A binder to the sulfur carrier protein ThiS faces a problem of mixed chemistry. The site sets greasy valine and isoleucine side chains beside a loop rich in carboxylates, with arginines nearby, so a partner must cover nonpolar surface while accommodating charges and exposed backbone. The binder here is a nanobody, numbered sequentially along its chain, as is the target.

Target: MSAFFERMRVRYGQQEYEFSERMRVRALLEKLNVLPETVVVVRNEEIVTEDDWLDVEDEVELIRVVSGGFVGV

Starting nanobody: QVQLVESGGGLVQPGGSLRLSCVASGFTSSPGAANWFRQAPGKEREFVAGVYIRRGSTYYADSVKGRFTVSRDDAKNTVYLQMNSLKPEDTGVYYCKRYDKDLEAYLWGQGTQVTVSS

Modelled complex:
Amino acid sequence: MSAFFERMRVRYGQQEYEFSERMRVRALLEKLNVLPETVVVVRNEEIVTEDDWLDVEDEVELIRVVSGGFVGV
Amino acid sequence: QVQLVESGGGLVQPGGSLRLSCVASGFTSSPGAANWFRQAPGKEREFVAGVYIRRGSTYYADSVKGRFTVSRDDAKNTVYLQMNSLKPEDTGVYYCKRYDKDLEAYLWGQGTQVTVSS
């Protein structure tokens, strides 16, 4: 019996998500309505691209990229 | 045929600087991201810095933030790591890592030794 409590954990700012199945990075970003160019995607302490896989038990963080704008307008 | 080669390591005193290079050859797909890792003897390999090669966005480990800068020259298929204000704890073998979309596999270089010691 596999451990059905194993989850991919995703953090984006103050928000946290859990997923029970592997997916491509691009699928995650689409689910969260996040444009790829607006974030750095960190999987288990390394950056990954839209083509990389995210597996169950991965720790994922989406870090907003400052694209020349000033926060707090 | 596809390979990554690191260079630029050496022996340097604390407070010194080194610039590492990672040259990629044989890649036929568009570049994605490159990550730098380091490993000291008896320790786990740890992330240092990464860059999205086309976009230029970067990410740094807290321990090197403000001291190290990653950059790239896409025309030369080269990623750089500029290391300033070096400390003894920066000692280790530095590796670059890239994903090859065509192979669906990660490639590692053989590493370059950095030693920070008086």

Every structure and effect described is computed rather than measured, with each outcome resting on a predicted rating of the interface. Edits are always in the binder, and each design is compared with the template, the best design so far.

The first design changes G to Y at position 50, Y to F at 52 and K to S at 97, and is computed to be strongly unfavorable. No reliable pose emerges. In the template, binder Y52 lies against target V40 and I47 to T49 and hydrogen bonds to backbone, while binder K97 pairs with target E46. Losing the hydroxyl and the charge may both matter, as may added bulk beside target I47.

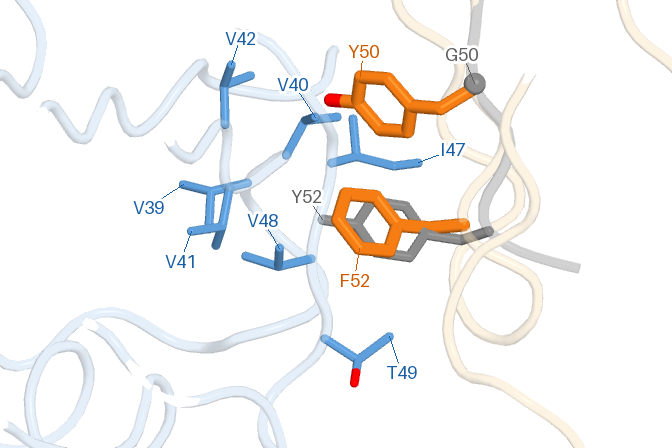
Y52F and G50Y laid onto the template's pose near target V40 and I47 to T49, with old side chains gray, new ones orange and target residues blue. Here and below, any dashes link polar atoms that lie close in one sampled model; the text goes by what most predictions agree on, which may be fewer bonds.

A to N at position 33, V to L at 51 and S to V at 57 are together computed to be unfavorable. Binder N33 gains hydrogen bonds to target D52 and the I47 backbone, and binder V57 rests on target V40. However, binder Y52 trades its backbone hydrogen bonds for contact with target E50, and the new contacts apparently do not compensate.

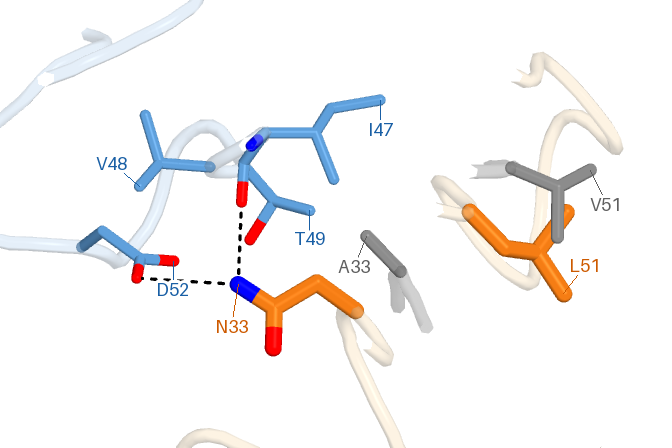
A33N and V51L with target I47, V48, T49 and D52.

Next come Y to V at position 52, Y to W at 99 and E to P at 104, a combination computed to be strongly unfavorable. The complex cannot be placed with confidence. Valine lacks the reach and hydroxyl of binder Y52, tryptophan enlarges the ring facing target D51, and proline constrains CDR3. Any of these could be responsible.

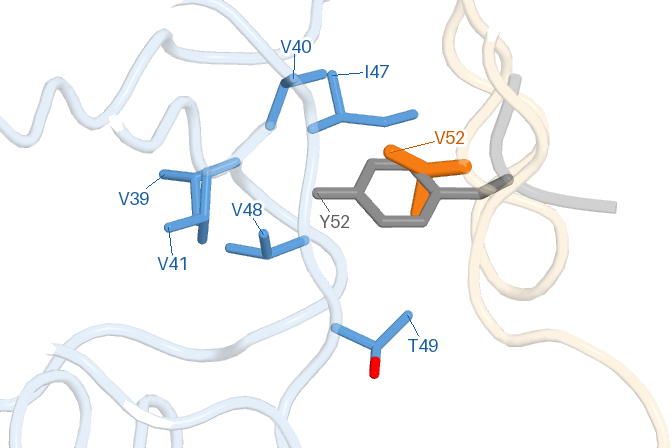
Y52V laid onto the template's pose near target V40 and I47 to T49.

Changing Y to F at position 52, Y to G at 59 and Y to N at 99 is also computed to be strongly unfavorable, with no dependable pose. Glycine removes the ring covering target V42, I47 and I63, and asparagine removes the one against target D51, so lost packing is a plausible cause.

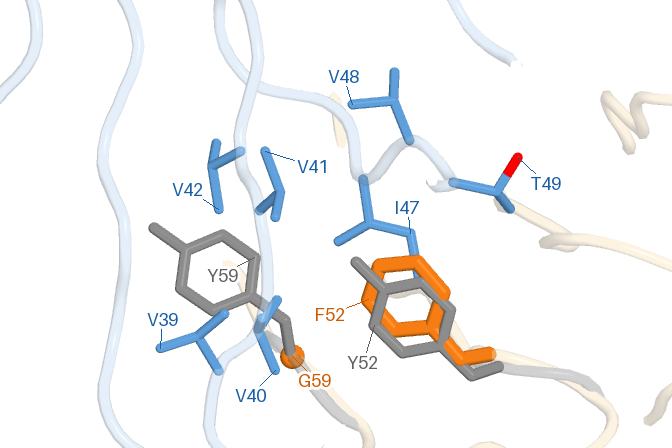
Y52F and Y59G laid onto the template's pose near target V40, V42 and I47.

A design with R to K at position 55, Y to F at 99 and Y to D at 106 is computed to be favorable. Binder K55 keeps the hydrogen bonds to the backbone of target P36 and V39. Binder F99 extends its packing from target D51 to D52, and binder E104 gains a hydrogen bond to target W53. Binder D106 gives up tyrosine's hydrogen bonds to target R43 and D52 and puts a negative charge near the latter, so the contacts explain the gain only partly. All three edits enter the template.

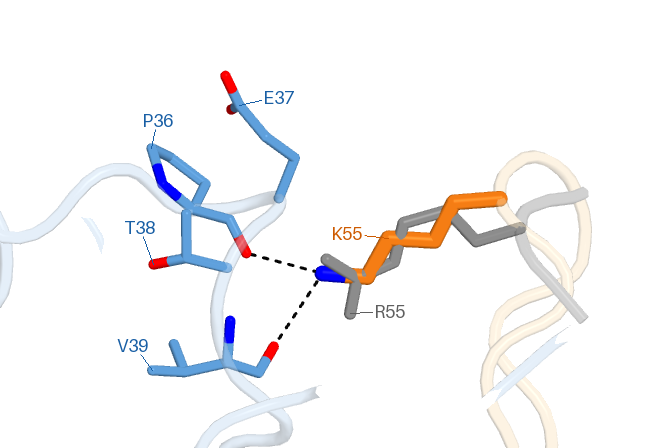
R55K with target P36, E37, T38 and V39.

Y to R at position 52, F to Y at 99 and E to S at 104 give a design computed to be strongly unfavorable. Binder R52 forms a salt bridge with target E50 but leaves V40, I47 and V48. It also bonds to the target P36 backbone, while binder K55 loses both its backbone partners. Binder S104 drops glutamate's links to target R24 and W53. Binder Y99 packs as phenylalanine does, which points toward the other two edits.

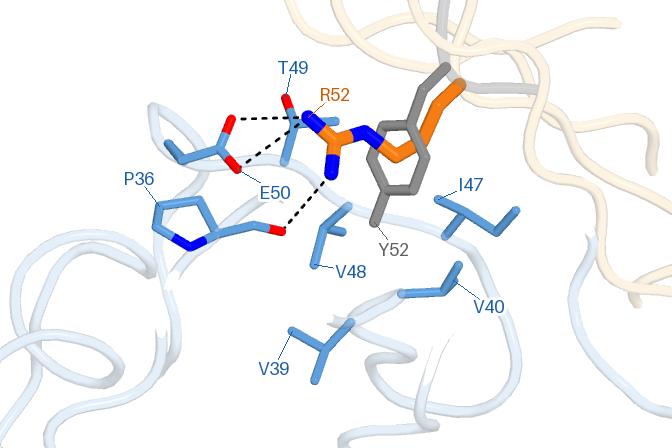
Y52R with target P36, V40, I47, T49 and E50.

The set of K to R at position 55, S to I at 57 and K to R at 101 is computed to be favorable. Binder R55 hydrogen bonds to the backbone of target P36, E37 and V39, as suits a guanidinium with several donors. Binder I57 covers target V40, V65 and G69, a nonpolar patch that serine only grazes. Binder R101 keeps the salt bridge to target D51 and adds packing on R24, despite their like charges. Binder Y52 shifts away from target V40, V41 and I47 to hydrogen bond with E50. These edits are carried forward together as the new template.

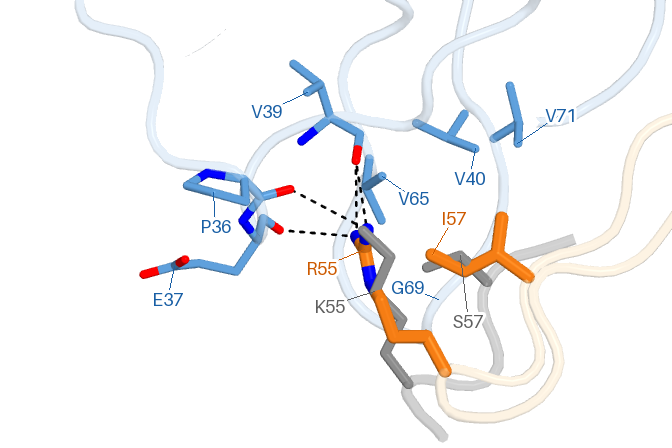
K55R and S57I with target P36, E37, V39, V40, V65 and G69.

With R to Y at position 55, I to M at 57 and F to I at 99, the effect is computed to be strongly unfavorable. Binder Y55 touches target P36 and E37 but makes none of arginine's backbone hydrogen bonds. Binder M57 spreads toward target E37 and V39 and leaves G69, while binder I99 keeps target D52 but loses D51 and W53. Both the lost hydrogen bonds and the lost ring probably contribute.

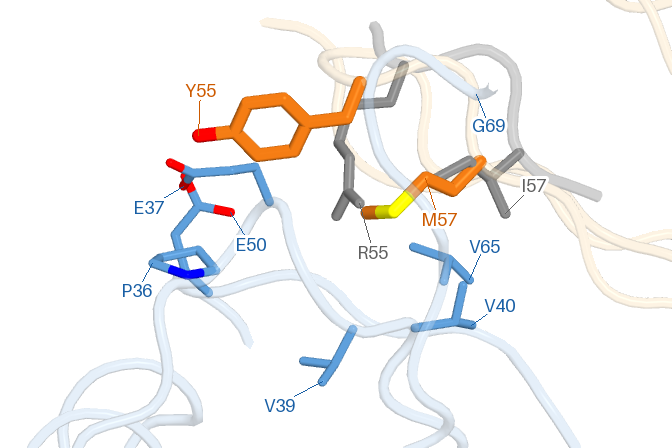
I57M and R55Y with target P36, E37, V39, V40 and V65.

Another design takes R to K at position 55, I to M at 57 and R to E at 101. It is computed to be strongly unfavorable. Binder E101 replaces the salt bridge to target D51 with a like-charge approach, the likeliest cost. Binder K55 keeps its backbone bond only to target P36 and pairs with E50, and binder M57 again misses target G69.

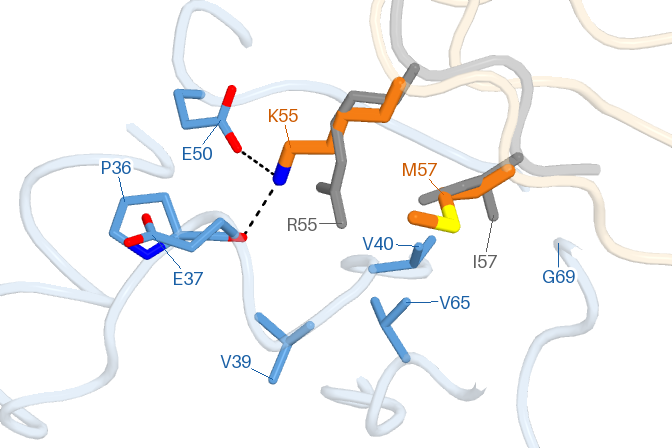
R55K and I57M with target P36, V40, E50, V65 and G69.

Y to K at position 52, R to F at 55 and F to T at 99 are computed to be strongly unfavorable as a group, and the pose is uncertain. Phenylalanine cannot donate hydrogen bonds to the target backbone around P36, and the other edits remove rings from target T49 and E50 and from D51 to W53.

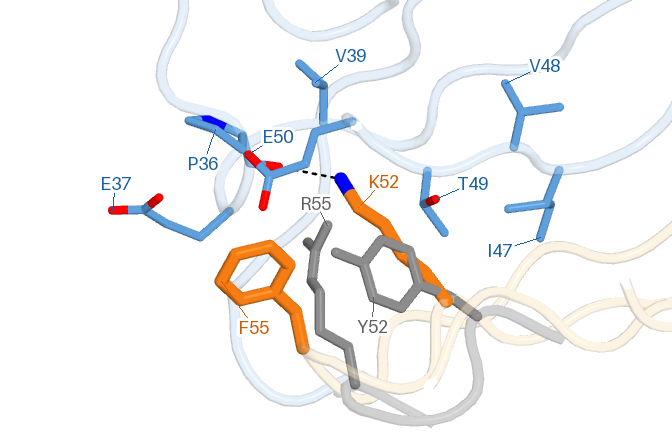
Y52K and R55F with target P36, E37, V39, T49 and E50.

Introducing Y to S at position 52, F to Y at 99 and R to G at 101 is computed to be strongly unfavorable. No convincing arrangement is found. Tyrosine at 99 is compatible with the starting pose, so suspicion falls more on the shortened side chains, which would give up packing on target T49 and the salt bridge to D51.

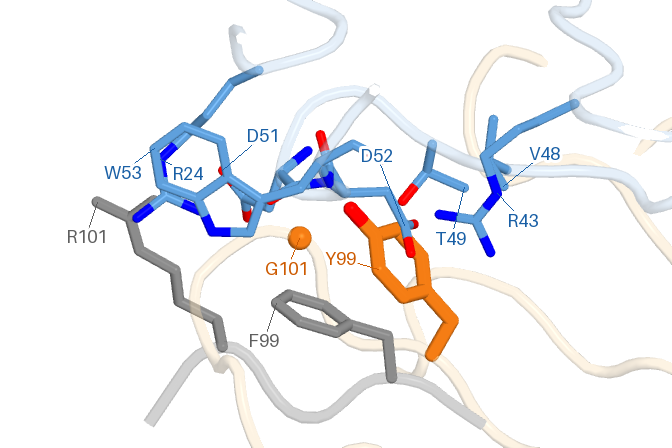
F99Y and R101G laid onto the template's pose near target R24, D51, D52 and W53.

For N to G at position 35, Y to R at 52 and T to R at 58, the result is computed to be strongly unfavorable, without a settled pose. In the template, binder N35 sits on target E46 and I47 and hydrogen bonds to the I47 backbone, which a missing side chain cannot do. Binder T58 only brushes target V71, and the share due to each new arginine is unknown.

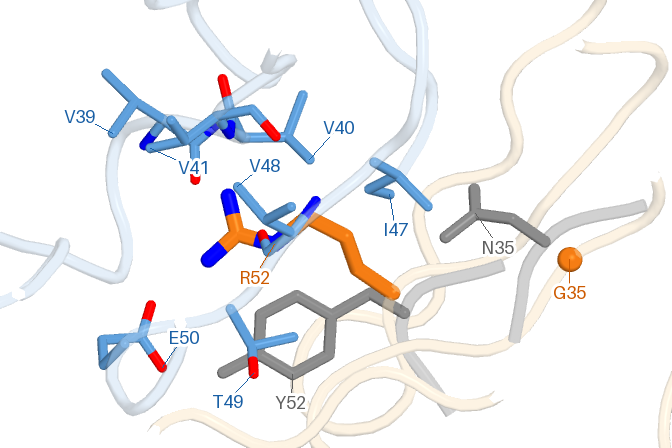
Y52R and N35G laid onto the template's pose near target I47, V48, T49 and E50.

A to V at position 33, Y to D at 52 and Y to H at 59 make a design computed to be unfavorable. Binder V33 extends from target I47 to V48 and T49, and binder H59 bonds to the target E45 backbone but loses I63. Binder D52 makes almost no contact, perhaps because a short carboxylate is poorly suited to an acidic loop. Binder R55 also loses its bond to target P36.

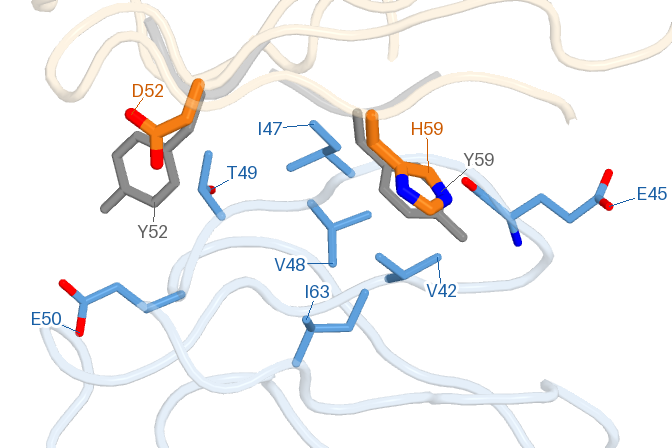
Y59H and Y52D with target V42, E45, I47, T49, E50 and I63.

The edits N to S at position 35, Y to L at 52 and F to Y at 99 are computed to be strongly unfavorable. The placement is again unreliable. Serine may be too short to reach the target I47 backbone, and leucine cannot replace tyrosine's hydrogen bond to target E50.

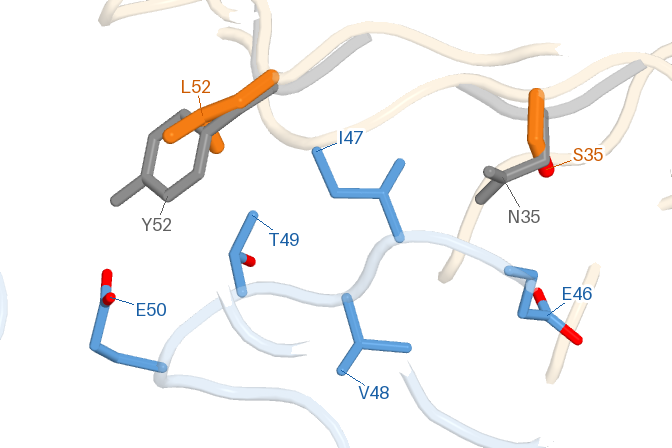
Y52L and N35S laid onto the template's pose near target E46, I47, T49 and E50.

Pairing V to T at position 51 and T to G at 58 with E to I at 104 is computed to be strongly unfavorable, and yields no trustworthy pose. Of the original residues, only binder E104 has substantial contacts, a salt bridge to target R24 and a hydrogen bond to W53. Isoleucine can make neither, although the other edits might also disturb CDR2.

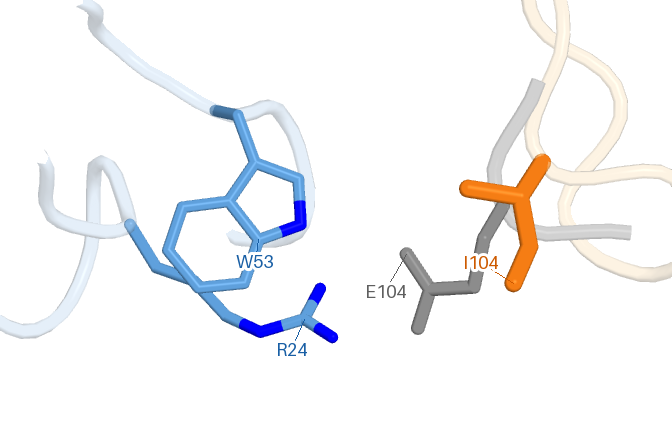
E104I with target R24 and W53.

Y to R at position 52, R to D at 55 and R to Y at 101 are computed to be unfavorable. Binder D55 has no persistent contact, consistent with a carboxylate facing backbone oxygens and target E37. Binder Y101 exchanges the salt bridge to target D51 for a hydrogen bond to T49. Binder R52 picks up the target V39 backbone and binder R54 pairs with target E50, which may soften the loss.

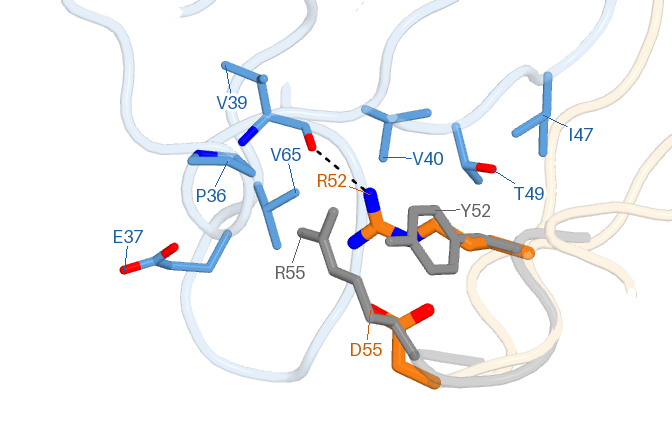
Y52R and R55D with target P36, E37, V39 and T49.

A design carrying G to W at position 32, R to N at 55 and Y to P at 59 is computed to be strongly unfavorable, with no well-defined complex. Tryptophan may crowd target T49, asparagine lacks arginine's reach, and proline removes the ring over target V42, E45 and I63 while possibly distorting the binder's strand.

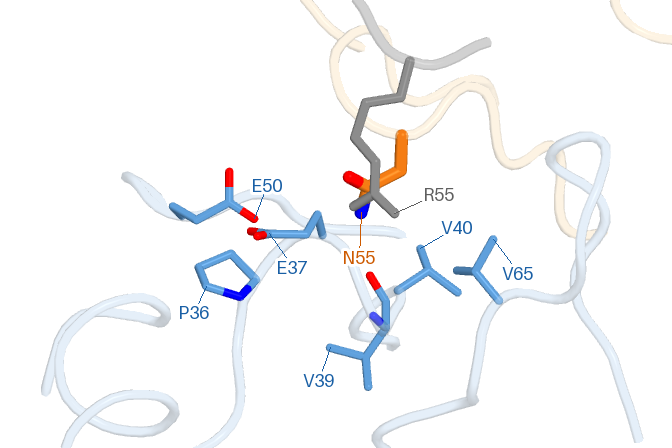
R55N laid onto the template's pose near target P36, E37 and V39.

The best design overall is the template formed by the seventh design, computed to be strongly favorable relative to the start, with a confidently predicted interface. Its net edits are S to I at position 57, Y to F at 99, K to R at 101 and Y to D at 106.

Final nanobody: QVQLVESGGGLVQPGGSLRLSCVASGFTSSPGAANWFRQAPGKEREFVAGVYIRRGITYYADSVKGRFTVSRDDAKNTVYLQMNSLKPEDTGVYYCKRFDRDLEADLWGQGTQVTVSS

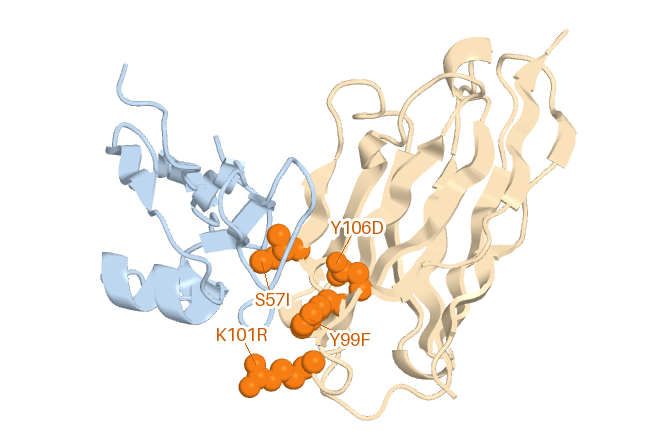
The final complex, with the target pale blue, the binder pale orange and side chains that differ from the start as orange spheres.

Because edits always come in groups, each preference is an inference. The predictions favor a long hydrogen bond donor, arginine in the best design, at binder position 55 for the backbone of target P36 to V39. They favor isoleucine at 57 over target V40 and V65, and tyrosines at 52 and 59 against target T49 and E50 and against V42 and I63. Binder A33, N35, F37, F47 and K97 hold target E45 to I47 through packing, a backbone hydrogen bond and a salt bridge. In CDR3, the predictions favor an aromatic ring at 99 over target D51 to W53, a positive charge at 101 for target D51, and glutamate at 104 for target R24 and W53. They argue against acids at binder 52, 55 or 101, against shrinking binder N35 or Y59, and against replacing binder Y52, since every design that does so is computed to be unfavorable.